# Editing an antibody Fv against yeast PCF11

The target is the PCF11 protein of Saccharomyces cerevisiae, with this sequence: MDHDTEVIVKDFNSILEELTFNSRPIITTLTKLAEENISCAQYFVDAIESRIEKCMPKQKLYAFYALDSICKNVGSPYTIYFSRNLFNLYKRTYLLVDNTTRTKLINMFKLWLNPNDTGLPLFEGSALEKIEQFLIKASAAALE

The starting Fv, with its heavy chain (HC) and light chain (LC) each numbered sequentially: VH: EVQLQQSGAELVKAGASVKLSCPASGLNFDDRSFHWVKQRPEQGLEWIGRILPSDGNTKFDPKFQGKATITADTSSNTAYLQLSSLTSEDTAVYYCARIADFGFGYWGQGTTLTVSS VL: DIQMTQSSSSFSVSLGDRVTITCKATEDISNKLAWYQQKPGSAPRLLISGATSLQTGVPSRFSGSGSGKDYTLSITSLQTEDVATYYCQQANKLPLTFGGGTKLEIK

Here is the predicted structure of the unmutated complex.
């Protein structure tokens, strides 16, 4: 990792650590950095995935909002890179958060299936299918 | 494997209607959108519209609203394109296509429609 | 509507050439750009999705690049089987739109 990349990734991580509430300015800044620095994409994906895994349950949703914003507004390669671990991140988060947060995760997932009414999903179909099957099972268990 | 085996060539008189079929096999019919694409001779590709088979929701290019109707039958795993009030401008090859991740990864072989006076 | 413009309708090429086909959108499409190859009498074939992602079974001499409004398809070391018409397509907003096509012809 060269010096310029290290500075950019350090800045991204620093801003990401401040995402402790639903902050449109912070999410917009992260999205702009992701758009302007495509060569750092894998590092930014790793940072967001690490944040989702390590932050407090109450804060995990906000990291998912950053993931969502980057994928919707920047697209490739983030939609491809995030797809690789998306199911595991989504499932683990869903199991750790409260019902209000679960509802917001479900609503986000529905928008991933058909963004802008195009019929083309935001992420790879295999990841979305796994999330869908998980949610069907989770919904059935809640009714029992 | 995945197959989109479109119905055969059609010769239809101007003013009539036609319904083209796209039976699909080797895939889960309901989990991805189906799209229809028009190609006139020596011309490019035009997107007509798409259907979400799970709930039947459709969207169209405004140029084809009133001309095209898209339906899907989940019992027969078949997508349909109906064209009404046919004119010579409707003479084309019509493709059905299915999403594979971030693009049209699966295509039917095309149905040639010829509209005669 | 997002218009997709391919600057050249045809190229005369020689075997072994490096060929670059360009595609310009009227607005930022967030890398939601696909490239298709079509040979006479056949359906289009998806080559690249997401601007840069090569599809399974597509030769590595094909590559895609670009961002925002400006995208390119590159073919290195052109082979006889690469003679075809190439279309770009945006998948960011409805209606989905294709470029006008670029036909490769052997000199």
């Amino acid at each position: 990792m060269d010096h310029d990349t290290e500075v950019i990734v350090k800045d991204f991580n620093s801003i990401l650590e401040e995402l402790t509430f639903n902050s449109r300015p912070i999410i917009t800044t992260l999205t702009k950095l992701a758009e302007e620095n495509i060569s750092c994409a894998q590092y930014f994906v790793d940072a967001i995935e690490s944040r989702i895994e390590k932050c407090m349950p109450k804060q995990k949703l906000y990291a998912f909002y950053a993931l969502d914003s980057i994928c919707k507004n920047v697209g490739s390669p983030y939609t491809i890179y995030f797809s690789r671990n998306l199911f595991n991140l989504y499932k683990r988060t869903y199991l750790l958060v409260d019902n209000t947060t679960r509802t917001k995760l479900i609503n986000m997932f529905k928008l991933w299936l058909n963004p802008n009414d195009t019929g083309l999903p935001l992420f790879e179909g295999s990841a979305l299918e796994k999330i869908e099957q998980f949610l069907i099972k989770a919904s059935a268990a809640a009714l029992e | 494997e995945v197959q989109l085996q479109q119905s055969g060539a059609e010769l239809v008189k101007a003013g009539a209607s036609v319904k083209l079929s796209c039976p699909a096999s080797g895939l889960n019919f309901d989990d991805r959108s189906f799209h229809w694409v028009k190609q006139r001779p020596e011309q490019g590709l035009e997107w007509i519209g798409r259907i979400l088979p799970s709930d039947g929701n459709t969207k169209f290019d405004p140029k084809f609203q009133g001309k095209a109707t898209i339906t899907a039958d989940t019992s027969s795993n078949t997508a349909y394109l109906q064209l009404s009030s046919l004119t010579s401008e409707d003479t084309a090859v019509y493709y059905c296509a299915r999403i594979a991740d971030f693009g049209f990864g699966y295509w039917g072989q095309g149905t040639t429609l010829t509209v005669s006076s | 509507d997002i218009q997709m413009t391919q600057s050249s309708s045809s190229f005369s090429v020689s075997l072994g050439d490096r060929v670059t086909i360009t595609c310009k959108a009227t607005e930022d499409i967030s890398n939601k750009l696909a490239w298709y190859q079509q040979k006479p009498g056949s359906a289009p074939r998806l080559l690249i999705s997401g601007a840069t992602s090569l599809q399974t079974g597509v030769p590595s001499r094909f590559s895609g690049s670009g961002s925002g409004k400006d995208y390119t398809l590159s073919i290195t070391s052109l082979q006889t089987e690469d003679v075809a018409t190439y279309y770009c397509q945006q998948a960011n907003k409805l209606p989905l739109t294709f470029g006008g096509g670029t036909k490769l012809e052997i000199k």

All structures and outcomes here come from computed predictions, not from measurements.

## LC L94V

Q: How does shortening LC Leu94 in CDR-L3 to valine compare with the starting design, the initial reference?

A: The variant ranks better and becomes the reference. Leucine lies against target Asp117 and Thr118, while valine here keeps only the Asp117 contact. A compact hydrophobic side chain may fit this target loop more easily, but the contacts alone do not explain the gain.

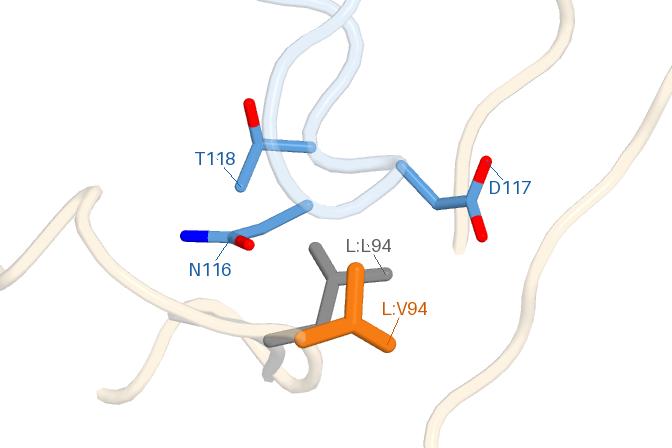
LC L94V beside target Asn116, Asp117 and Thr118, with the old side chain in gray, the new one in orange and target residues in blue. In every panel, a dashed line is a polar contact in that particular model; the discussion ignores those that don't recur across predictions.

## HC S33G

Q: What happens when HC Ser33 in CDR-H1 becomes glycine?

A: It falls far behind in the prediction, so serine stays. Serine rests against target Gly119 and hydrogen-bonds to its backbone. The glycine variant yields no reliable model of the complex, so the cause is uncertain, though a missing side chain and a looser loop could both contribute.

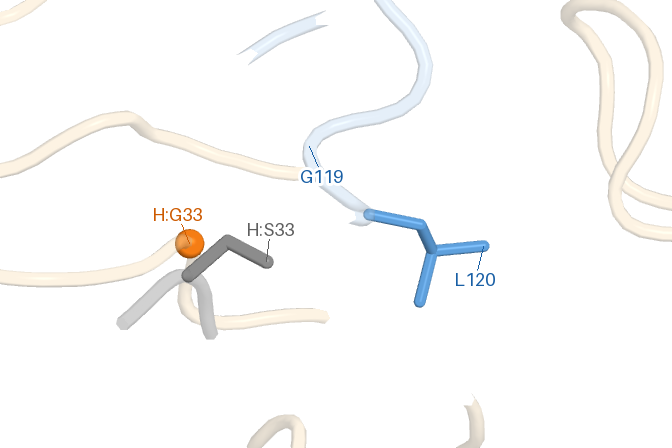
HC S33G near target Gly119 and Leu120.

## HC D101E

Q: HC Asp101 in CDR-H3 becomes glutamate, with the same charge and one more carbon. How does it fare?

A: The variant ranks worse and is set aside. Aspartate sits against target Glu124 and hydrogen-bonds to the backbone of target Gly125, whereas glutamate only grazes Glu124. HC Arg32 also gains contact with target Pro121 but loses a salt bridge to target Glu129. The backbone bond seems to depend on aspartate's shorter reach.

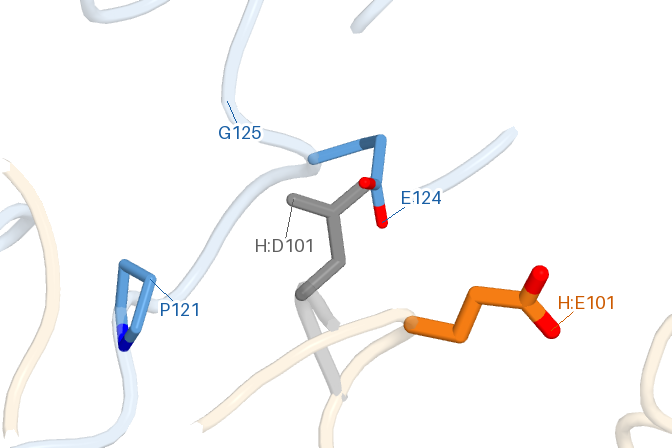
HC D101E with target Pro121, Glu124 and Gly125.

## HC D101V

Q: What does valine, short and nonpolar, do in place of HC Asp101?

A: It ranks far worse, and the reference stands. No dependable binding geometry emerges, so there are no new contacts to read. Valine's side chain cannot hydrogen-bond to target Gly125 as aspartate does, which may be part of the cost.

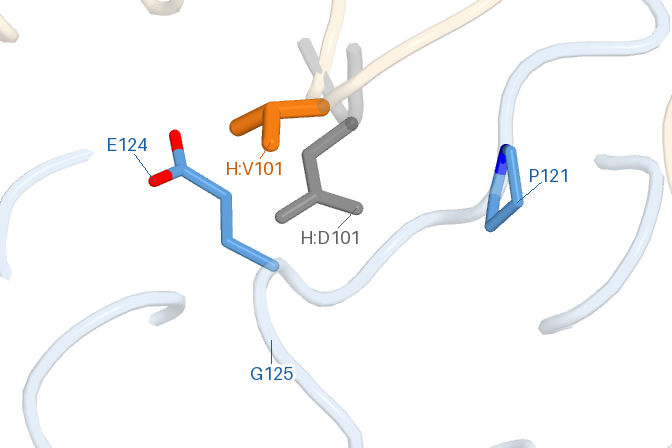
HC D101V with target Pro121, Glu124 and Gly125.

## LC N31Q

Q: How does lengthening LC Asn31 in CDR-L1 to glutamine affect the ranking?

A: The variant comes out far behind in the prediction and is dropped. In the reference, asparagine only brushes target Val74 and Ser76, and glutamine makes fuller contact with Ser76. Across the interface, however, HC Arg32 loses its contact with target Gly125 and its salt bridge to target Glu129. Those losses may outweigh both the local gain and the relief of a like-charge pairing between HC Asp31 and target Glu129.

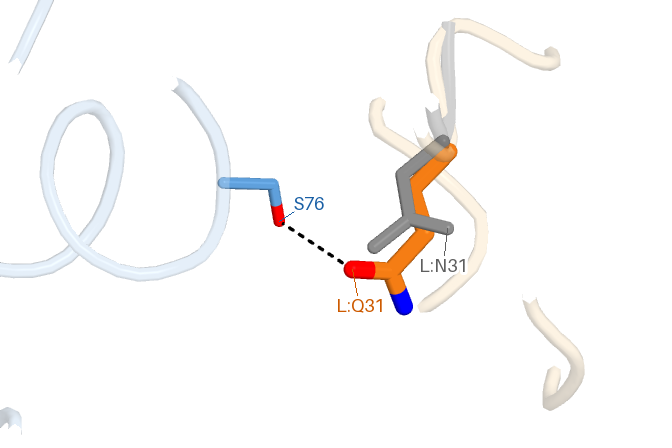
LC N31Q beside target Ser76, with the old binder overlaid on the new pose.

## HC S33F and LC G50K

Q: What follows from pairing phenylalanine at HC position 33 with lysine in place of LC Gly50 in CDR-L2?

A: The ranking is about level, and neither edit is kept. Phenylalanine gives up serine's backbone bond but spreads over target Asn114, Asp117, Thr118 and Gly119. Lysine forms a salt bridge with target Glu124, where glycine only skimmed target Ser76.

The binder also shifts. HC Asn28 reaches target Glu132, HC Asp31 leaves target Glu129 for target Lys110, and HC Arg32 loses target Gly125 and Glu129. Gains and losses may cancel, but the two edits cannot be judged separately.

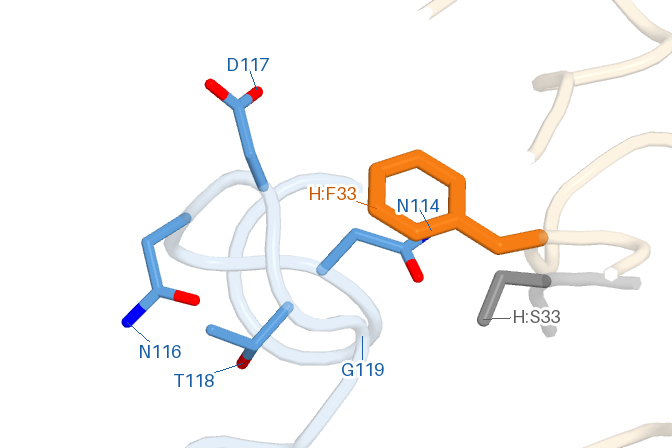
HC S33F among target Asn114, Asp117, Thr118 and Gly119, with the old binder overlaid on the new pose.

## HC L52F

Q: HC Leu52 in CDR-H2 becomes phenylalanine. Where does this variant rank?

A: It comes out ahead in the prediction, and HC L52F joins LC L94V in the reference. Leucine hardly reaches target Asn114 and Gly119, while the ring settles against both. HC Arg50 also gains a salt bridge to target Asp117. The larger, flat side chain probably fills space that leucine leaves open.

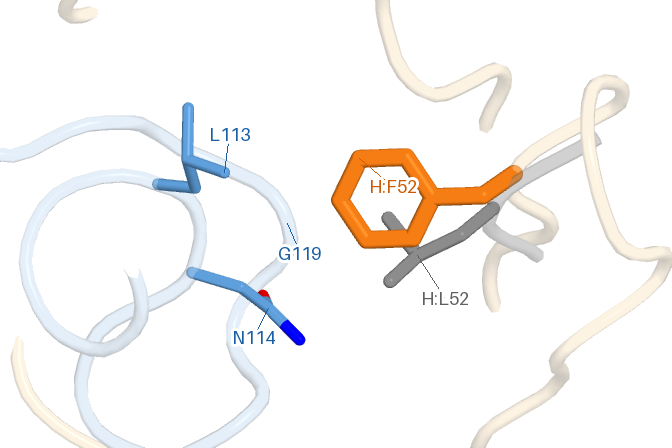
HC L52F beside target Leu113, Asn114 and Gly119.

## HC D31Y and HC S33H

Q: What if CDR-H1 takes both tyrosine for HC Asp31 and histidine for HC Ser33?

A: The pair ranks far worse and is discarded. Tyrosine removes the negative charge near target Glu129 and meets target Glu132. Histidine touches target Asn114 and Gly119 but lacks serine's backbone bond.

HC Phe52 loses those same two target residues, suggesting that the rings compete for space, and HC Arg32 loses target Gly125. New contacts from HC His35 to target Gly119 and from HC Ile99 to target Pro121 evidently do not compensate. Neither edit can be blamed alone.

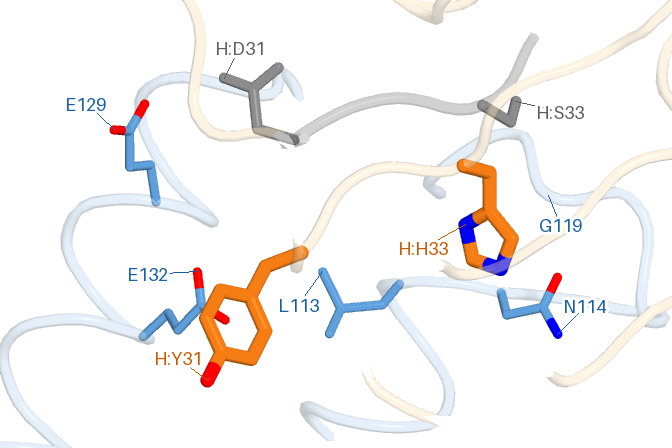
HC D31Y and HC S33H with target Asn114, Gly119, Glu129 and Glu132.

## LC S30Y and LC G50V

Q: How do tyrosine for LC Ser30 in CDR-L1 and valine for LC Gly50 in CDR-L2 fare together?

A: They rank better, and both enter the reference. Tyrosine stays against target Asn73, though without serine's hydrogen bond to its backbone. Valine preserves glycine's main-chain bond to target Ser76 and adds packing against target Ser76 and Ile80. LC Lys32 loses a bond to the backbone of target Lys72. Added packing plausibly outweighs the lost bonds, but the credit belongs to the pair.

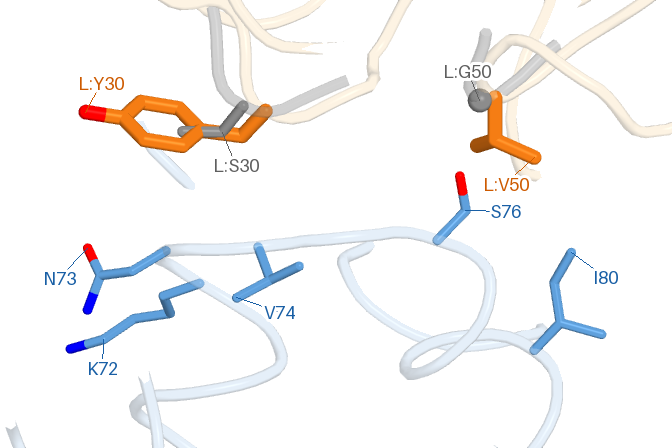
LC S30Y and LC G50V with target Lys72, Asn73, Ser76 and Ile80.

## LC Y30N

Q: What is the effect of replacing LC Tyr30 with asparagine?

A: The prediction puts this variant behind, so tyrosine remains. Both residues contact target Asn73, and asparagine even adds a hydrogen bond to the backbone of target Lys72. The contacts do not explain the loss, although a broad ring may be worth more here than a bond that competes with water.

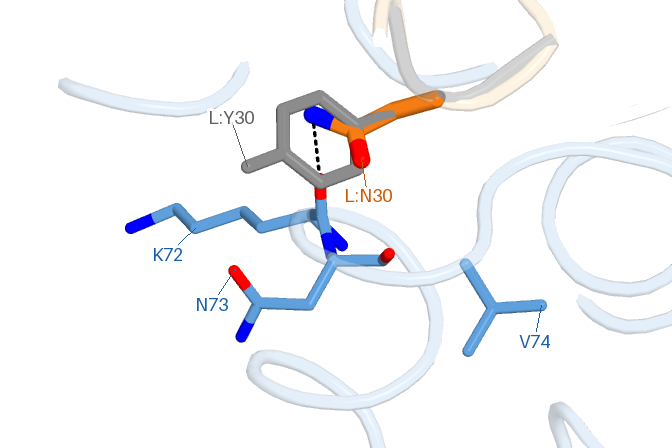
LC Y30N near target Lys72, Asn73 and Val74.

## HC F102E

Q: HC Phe102 in CDR-H3 becomes glutamate. How does the design respond?

A: It ranks far worse, leaving the reference unchanged. The ring lies along target Leu122, Phe123 and Glu124, and glutamate trades that packing for a hydrogen bond to the Glu124 backbone. HC Asp101 also loses its packing against target Glu124, while HC Arg32 gains a bond to the backbone of target Gly125. The likely costs are lost hydrophobic contact and a new charge beside an acidic residue.

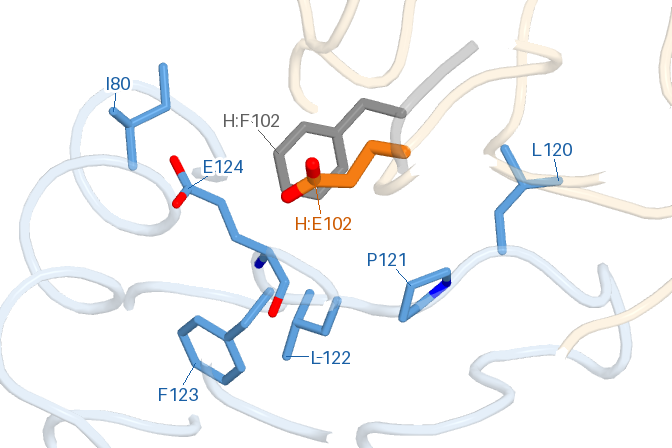
HC F102E with target Leu122, Phe123, Glu124 and their neighbours.

## HC D101R

Q: What comes of reversing the charge of HC Asp101 with arginine?

A: This variant comes out behind in the prediction, and aspartate is retained. Arginine finds no stable partner, giving up the contacts with target Glu124 and Gly125. HC Phe102 also loses target Leu122, although HC Arg32 gains a bond to the backbone of target Gly125. As with glutamate and valine, the missing feature appears to be a short hydrogen-bond acceptor.

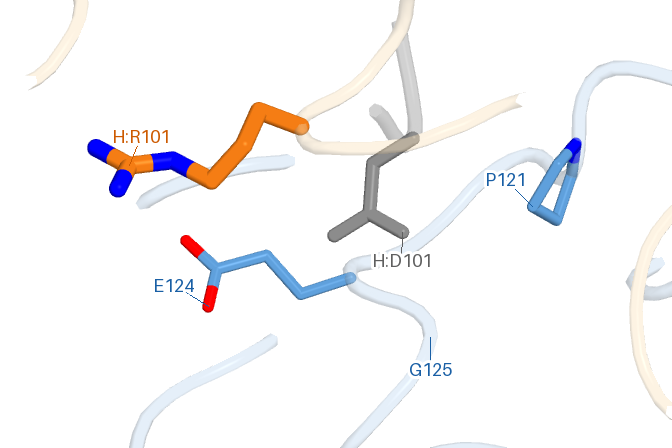
HC D101R near target Pro121, Glu124 and Gly125.

## HC H35F

Q: How does phenylalanine compare with HC His35 in CDR-H1?

A: It ranks worse and is not carried forward. Histidine only lightly touches target Thr118, Gly119 and Leu120. Phenylalanine presses against the latter two, and HC Ile99 gains contact with target Pro121. These additions leave the result unexplained; perhaps histidine's polar ring helps organize the binder itself.

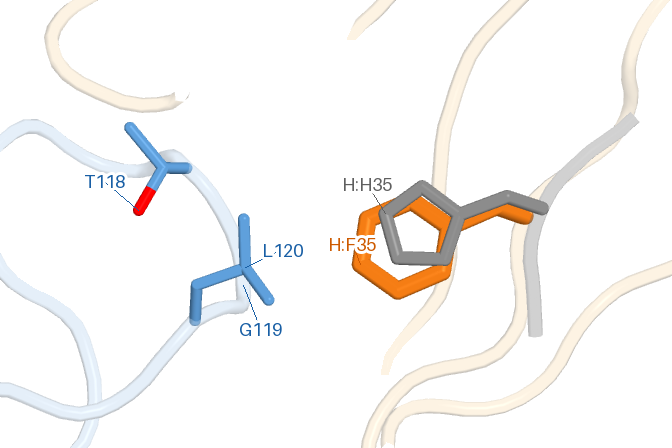
HC H35F beside target Thr118, Gly119 and Leu120.

## LC N92S

Q: What happens when LC Asn92 in CDR-L3 becomes serine?

A: The prediction is roughly a tie, and the reference keeps asparagine. Both residues hydrogen-bond to target Asn116 through their own backbone, which probably explains why the exchange matters little.

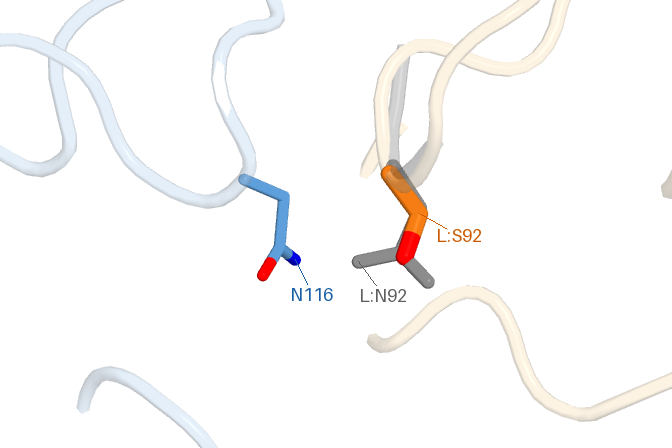
LC N92S beside target Asn116.

## The final design and what the predictions favor

The best design carries HC L52F with LC S30Y, G50V and L94V. It ranks far better than the start, and its interface is predicted with confidence.

Its sequence: VH: EVQLQQSGAELVKAGASVKLSCPASGLNFDDRSFHWVKQRPEQGLEWIGRIFPSDGNTKFDPKFQGKATITADTSSNTAYLQLSSLTSEDTAVYYCARIADFGFGYWGQGTTLTVSS VL: DIQMTQSSSSFSVSLGDRVTITCKATEDIYNKLAWYQQKPGSAPRLLISVATSLQTGVPSRFSGSGSGKDYTLSITSLQTEDVATYYCQQANKVPLTFGGGTKLEIK

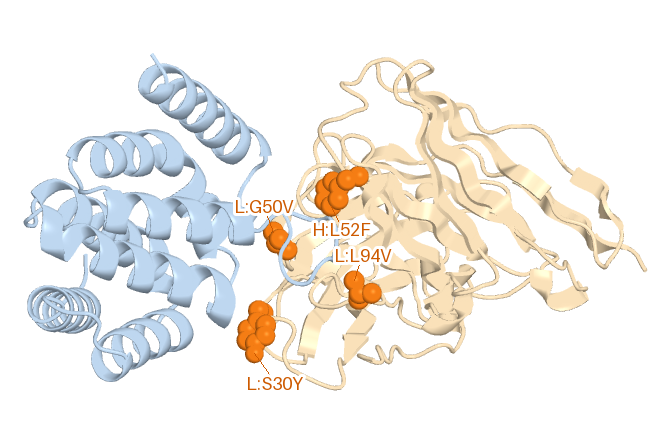
The final complex, with the target in pale blue, the binder in pale orange and side chains that differ from the start as orange spheres.

The predictions favor a binder that grips the target stretch from Asn114 to Gly125. Short polar side chains at HC Ser33 and Asp101 bond to its backbone, and aromatic rings at HC Phe52 and Phe102 lie against it. In the final model, HC Arg50 and Lys59 pair with target Asp117, while compact LC Val94 and nearby LC Leu96 cover target Thr118.

On the target patch from Asn73 to Ile80, the predictions favor aromatic LC Tyr30 together with small, hydrophobic LC Val50, and asparagine over glutamine at LC position 31. LC position 92 accepts serine about as readily as asparagine.

They disfavor glycine at HC position 33, a longer or nonpolar residue at HC 101, an acid at HC 102 and phenylalanine at HC 35. An extra local contact does not ensure better predicted binding, particularly when contacts elsewhere are lost.